The target was a polymerase nucleotidyl transferase domain-containing protein from Schaalia cardiffensis.

Target sequence: MSTSTHLTPPVVMGEIMSRADEVRAIVRAHHGTGKIAVFGSQVTGKATKESDIDLLVEFGEGTSLLDVVAAEAELSELFGRPVDIMSFRASGYAADHARRQAVLLV

Starting antibody Fv, numbered sequentially along each chain: VH: EVQLVESGGGLVQPGGSLRLSCAASGFNINDYLIHWVRQAPGKGLEWVARIFAGLSYTNYADSVKGRFTISADTSKNTAYLQMNSLRAEDTAVYYCARDDVSTEDVKFDYWGQGTLVTVSS VL: DIQMTQSPSSLSASVGDRVTITCRASQDISNFLAWYQQKPGKAPKLLIYSASTLQSGVPSRFSGSGSGTDFTLTISSLQPEDFATYYCQQLLSRPYTFGQGTKVEIK

Co-folded model of the target and the binder:
Amino acid sequence: MSTSTHLTPPVVMGEIMSRADEVRAIVRAHHGTGKIAVFGSQVTGKATKESDIDLLVEFGEGTSLLDVVAAEAELSELFGRPVDIMSFRASGYAADHARRQAVLLV
Amino acid sequence: EVQLVESGGGLVQPGGSLRLSCAASGFNINDYLIHWVRQAPGKGLEWVARIFAGLSYTNYADSVKGRFTISADTSKNTAYLQMNSLRAEDTAVYYCARDDVSTEDVKFDYWGQGTLVTVSS
Amino acid sequence: DIQMTQSPSSLSASVGDRVTITCRASQDISNFLAWYQQKPGKAPKLLIYSASTLQSGVPSRFSGSGSGTDFTLTISSLQPEDFATYYCQQLLSRPYTFGQGTKVEIK
């Protein structure tokens, strides 16, 4: 069996991945392309049950701040905790940096 | 003319409560984010909380989470900050600012003149 | 939290001088940066958003540049009304942190 005693990702990471279809549907309803990743404390293993969920979300060009805020609101309700969206266009320097630590939502 | 006016500041003892108001005119608060930002005497600016009244969606800085509650009454075009369990470090001028959600840009384009909260130990 | 560090913390300048203020983010914030001017006893006033876009009604002597982690506010020819404290703010992720401020004083 597993012999690992290292910290595993918080239980929340498994929940996030298990709900990927719901997450993607919410994001696409707000003009997301469907490209989503988890990053931040959920990936580094430092998250607590009260930590925010950090998502990298690709939005289409011309996406308004309302789209981002609405997606955050719906996702926060879905998970019962704050979701913070790092939004980016299909290309962008911030997106490249976040991808280095991100785990794709498959 | 877009305008934000804060009120409700004053002197309060530690552990006390105050409710601040941010009265908006020239725009409908349902269509904007309203942020609260504070500035301790002689110090810089600290983001506190935001509300999007149109979705009843709120977010808080960790330093105030559980003690402060942001809300809105859209019929009065006014946002509120209920501050409970106040501490000396909450002493500041409190500003409200608006943030236009209709564009890709994020910016606090209009600010009120602020209301002073003093928590005397 | 993303930390914002301004430099210098204060400077003295004469009317007509070119003034440069820098702001460094502790991580890449793309162009999610705003600059504000604040005079004593007054609220902050938005000057620049999205790192380089001039807010409506702000004089063209103000400009912003940079992306990623290093940002600059420039006042090309300082005017008497420009003596104030200037703040940068990152707007990529909550909490939306500000720099510590740069006070621009008359020489």

All structures, and every verdict on whether a change helped or hurt binding, were computed rather than measured.

The first mutant, VH V101W in CDR-H3, was strongly disfavored by the calculation. The valine had rested against target L65 and L66 while its backbone hydrogen-bonded to theirs. With tryptophan, no reliable complex could be modelled, perhaps because the large ring did not fit where the main chains came so close.

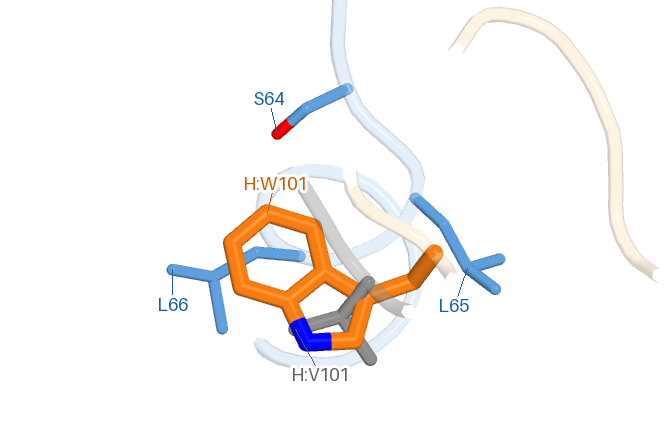
VH V101W overlaid on the template's pose near target S64, L65 and L66, with the old side chain gray, the new one orange and target residues blue. Here and below, any dashes link polar atoms that lie close in one sampled model; the discussion ignores those that don't recur across predictions.

With VL S30D in CDR-L1, predicted affinity increased. The serine had lain against target A94, whereas the aspartate only grazed target F88 and Y93, and nearby VL D28 lost its contact with target Y93. These contacts did not explain the gain. The mutant became the template.

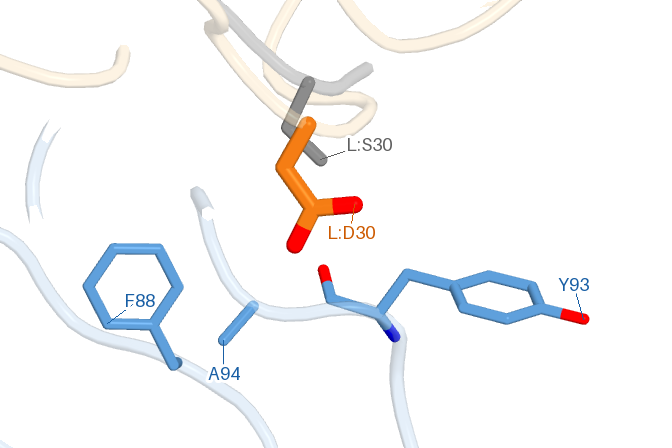
VL S30D with target F88, Y93 and A94.

VH L33R, in CDR-H1, was predicted to bind much more weakly. The leucine had made a nonpolar contact with target L65, and the mutant had no dependable docking position. A long, charged side chain was probably a poor partner for that hydrophobic residue.

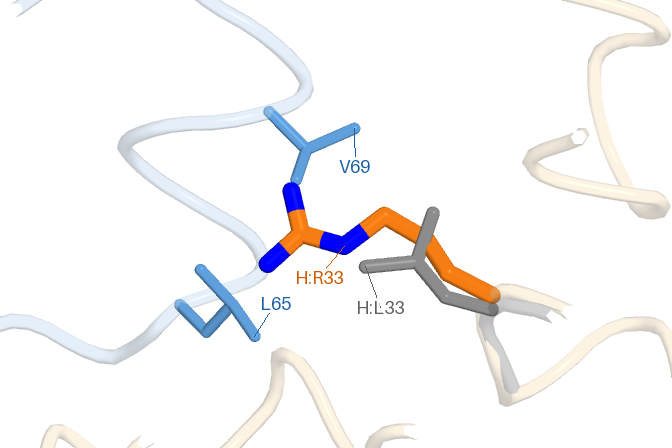
VH L33R overlaid on the template's pose, with target L65 and V69.

Predicted affinity fell sharply with VH L55E in CDR-H2. The leucine had covered A70 on a target helix, and the glutamate mutant could not be placed with confidence. Alanine offers a carboxylate no partner, so the loss of a well-fitting nonpolar contact was a plausible cause.

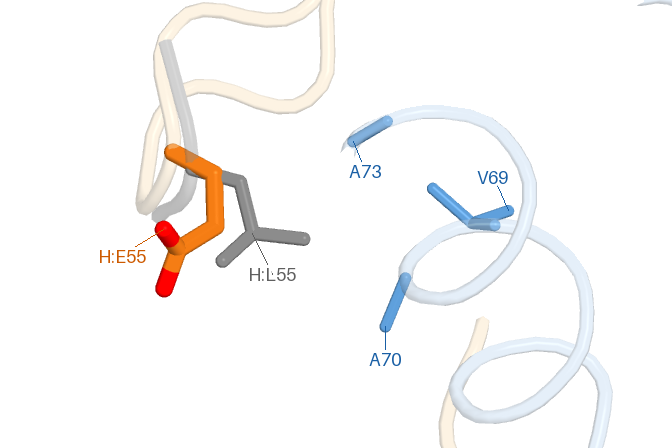
VH L55E overlaid on the template's pose, with target V69, A70 and A73.

The calculation heavily disfavored VL R94L in CDR-L3. The arginine had formed a salt bridge with target E72 and a hydrogen bond to the backbone of target V83, linking the binder to both a helix and a strand. A leucine side chain can do neither, which likely explained why no trustworthy complex emerged.

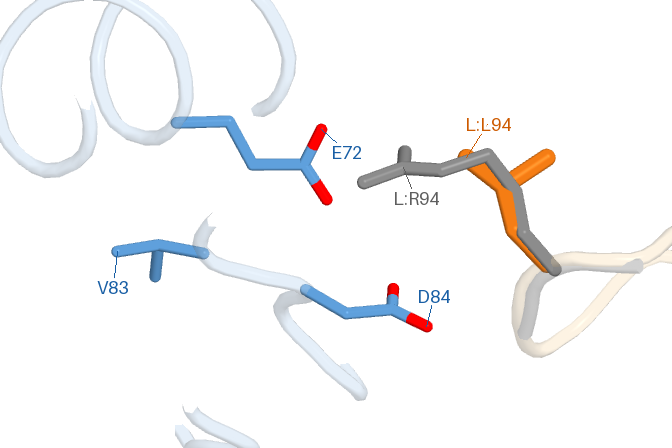
VL R94L overlaid on the template's pose, with target E72, V83 and D84.

VH V101N caused a large decrease in predicted affinity. Asparagine is much nearer valine in size than tryptophan is, yet the binding mode was again uncertain. Bulk alone therefore seemed an incomplete explanation, and a polar amide may have been a poor substitute for valine's methyl groups against target L65 and L66.

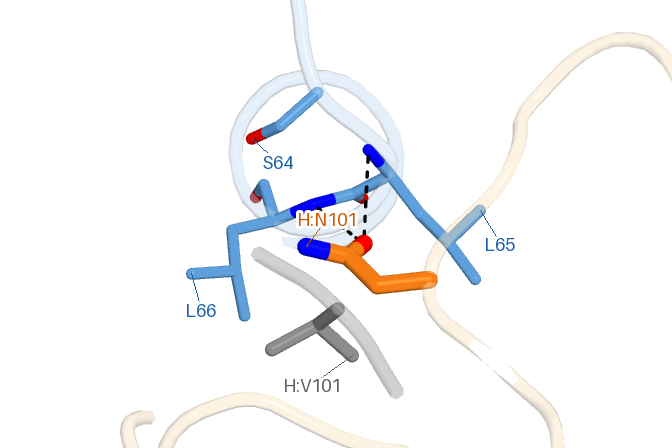
VH V101N with target S64, L65 and L66.

The conservative change VH V101L was also predicted to bind far more weakly, with no well-defined complex. Keeping the position hydrophobic was not enough. Taken together, the three replacements suggested that valine's compact, beta-branched shape both fitted target L65 and L66 and supported the backbone hydrogen bonds to them.

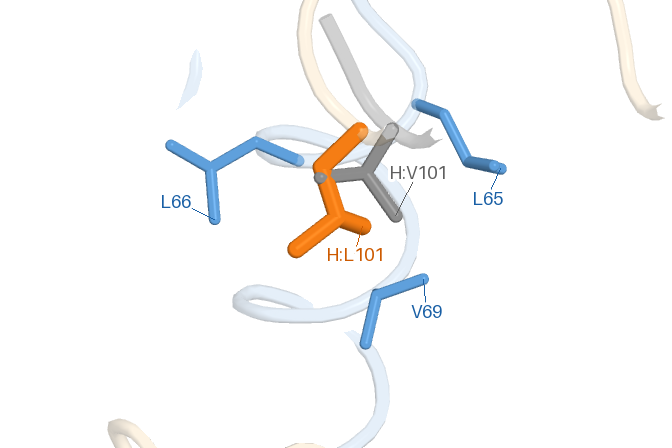
VH V101L with target L65, L66 and V69.

VH T103I, further along CDR-H3, was strongly disfavored by the calculation. The threonine had made a main-chain hydrogen bond with target L65, which isoleucine could in principle have kept, but the mutant did not dock convincingly. The contacts left the cause open, although the added bulk or missing hydroxyl might have disturbed the loop.

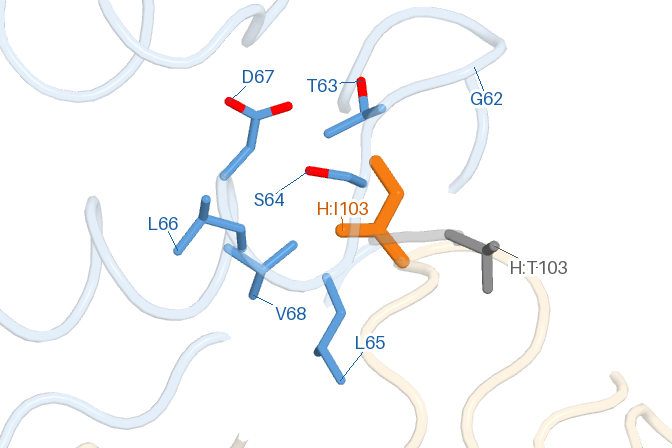
VH T103I overlaid on the template's pose, with target residues G62 through V68.

For VH L55V, predicted affinity dropped steeply, and the model gave no secure placement. Valine is nonpolar but shorter than leucine and may not have reached target A70. Since glutamate had fared similarly, this position appeared to need leucine's length and shape as well as its hydrophobicity.

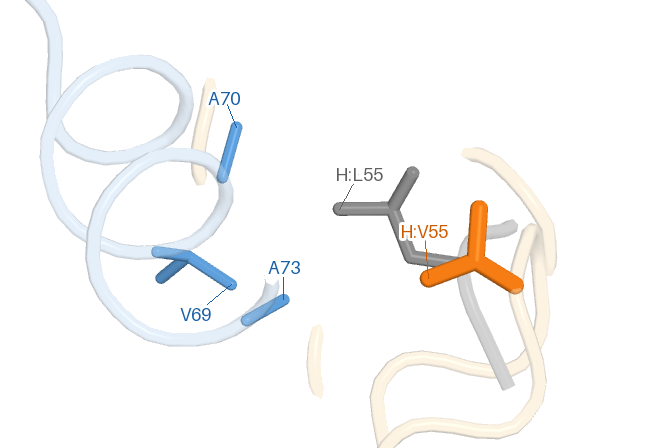
VH L55V overlaid on the template's pose, with target V69, A70 and A73.

The CDR-H2 mutant VH Y57S was predicted to bind much more weakly. The tyrosine had stretched across target V69, E72 and A73 and hydrogen-bonded to E72, while the serine mutant yielded no credible complex. Serine kept a hydroxyl but presumably lacked both the ring to cover the helix and the reach to meet the glutamate.

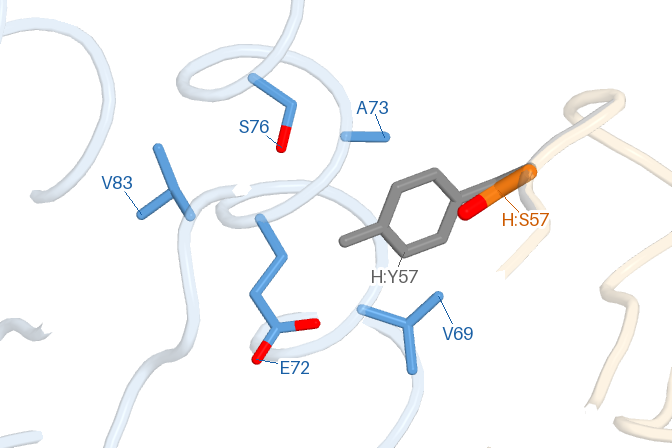
VH Y57S overlaid on the template's pose, with target V69, E72, A73, S76 and V83.

VH D99E in CDR-H3 decreased predicted affinity. The aspartate had only brushed target L65, and the longer glutamate pressed against it. Meanwhile VH V106 lost its contact with target L65, and VL R94 gained one with target D84. An acidic side chain may have displaced a better, nonpolar partner of the leucine.

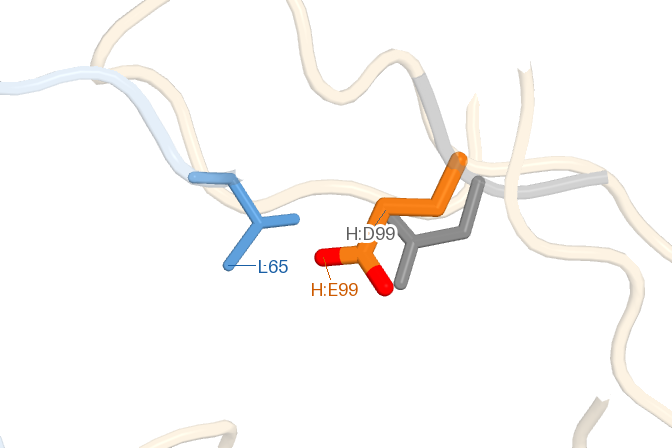
VH D99E with target L65.

The calculation was strongly against VL D28S in CDR-L1. In the template, the aspartate had sat against target A95, and with serine the complex could not be reliably predicted. That modest contact did not account for so large an effect, though the loop's charge or shape may have mattered.

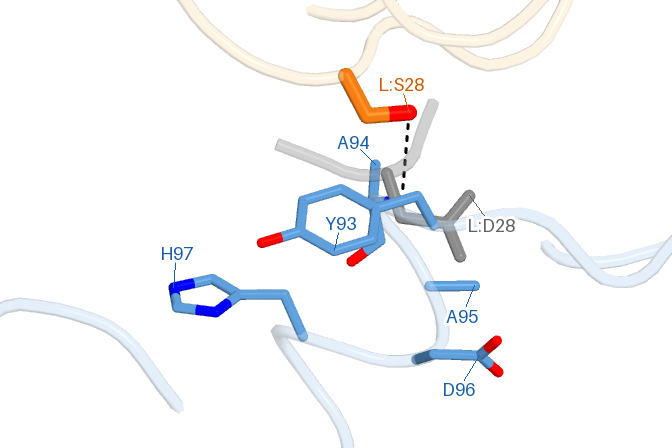
VL D28S with target Y93, A94, A95, D96 and H97.

VH E104Y in CDR-H3 was predicted to bind more tightly. The glutamate had formed a salt bridge with target R89. The tyrosine gave this up but lay against target T63, S87 and R89 and hydrogen-bonded to S87. Broader packing with a polar anchor apparently outweighed the ion pair. This mutant, which also carried VL S30D, became the template.

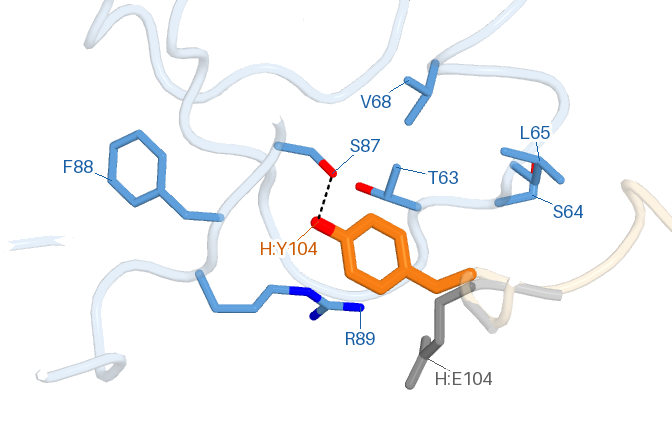
VH E104Y with target T63, S64, L65, V68, S87, F88 and R89.

Predicted affinity decreased greatly with VH V106D in CDR-H3. The valine had been one of the nonpolar side chains around target L65, and the aspartate mutant had no clear binding mode. As with VH L33R, putting a charge against this leucine was the likely problem.

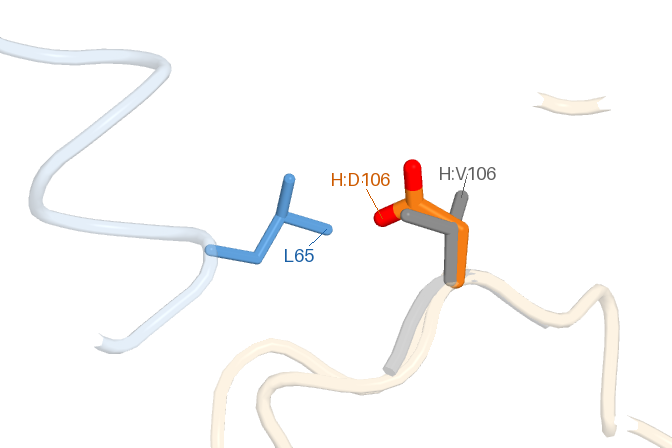
VH V106D overlaid on the template's pose, with target L65.

VH V106Y was disfavored too, though less severely. The tyrosine kept the contact with target L65 and added a hydrogen bond to target S87. Target R89 also gained hydrogen bonds from VL N31 and the VH Y104 backbone, along with contact from VL F32. The added contacts did not explain the decline, although the large ring may have strained a site better suited to valine.

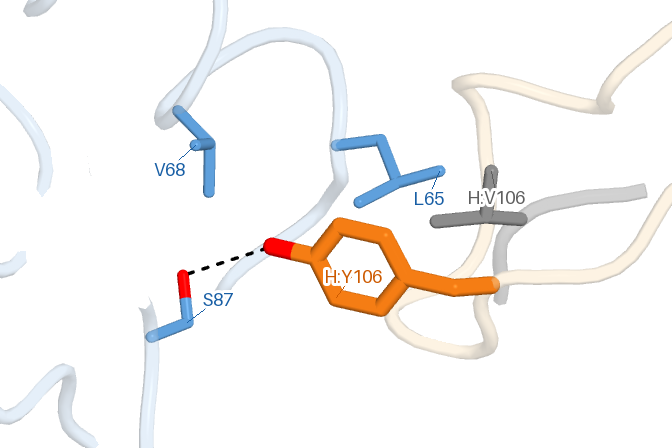
VH V106Y with target L65, V68 and S87.

VH F52L in CDR-H2 was favored by the calculation. The phenylalanine had touched target L66 and V69, while the leucine retained only V69. The contacts gave no direct reason for the gain, but a smaller aliphatic side chain may have sat more comfortably against the helix. This change was kept.

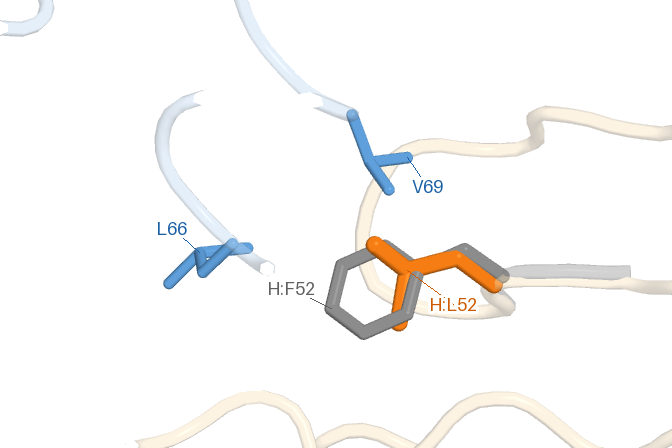
VH F52L with target L66 and V69.

The best design overall combined VL S30D, VH E104Y and VH F52L. It was predicted to bind far more tightly than the starting Fv, with moderate confidence in the modelled interface.

Final sequence: VH: EVQLVESGGGLVQPGGSLRLSCAASGFNINDYLIHWVRQAPGKGLEWVARILAGLSYTNYADSVKGRFTISADTSKNTAYLQMNSLRAEDTAVYYCARDDVSTYDVKFDYWGQGTLVTVSS VL: DIQMTQSPSSLSASVGDRVTITCRASQDIDNFLAWYQQKPGKAPKLLIYSASTLQSGVPSRFSGSGSGTDFTLTISSLQPEDFATYYCQQLLSRPYTFGQGTKVEIK

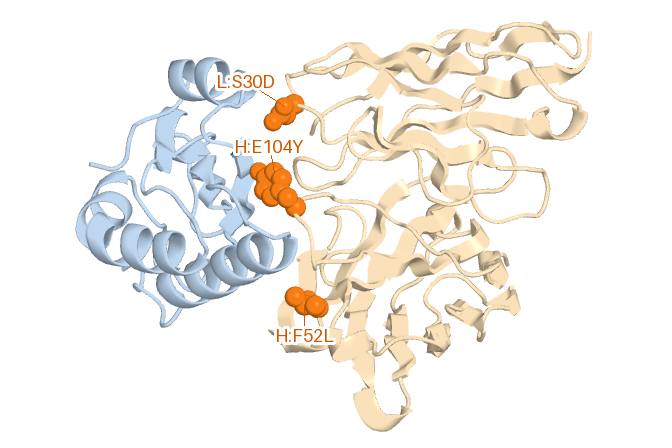
The whole final complex, with the target pale blue, the binder pale orange and the side chains that differ from the start as orange spheres.

Overall, the predictions favored a closely fitted nonpolar surface against the target helix that carries L65, L66, V69 and A70. Target L65 was best served by VH L33, V101 and V106, with backbone hydrogen bonds from VH V101 and T103. Further along, leucine was preferred at VH 52 and 55, against target V69 and A70, and tyrosine at VH 57, spanning target V69 to A73.

Around this core, the calculation favored specific polar partners. Target E72 paired with VH Y57, VL R94 and VH R50, the last of which was never varied. On the neighboring target strand, VL R94 bonded to the V83 backbone, the untested VL L92 and S93 covered M86, and VH Y104 bonded to S87 and the F88 backbone while lying against R89. Aspartate was preferred at VL 28 and 30, for reasons the contacts left unclear.

The changes to avoid, according to the predictions, were pushing charge against target L65 or A70, removing the long side chains of VH Y57 and VL R94, and reshaping the snug residues at VH 55, 101, 103 and 106, where even modest substitutions could be costly.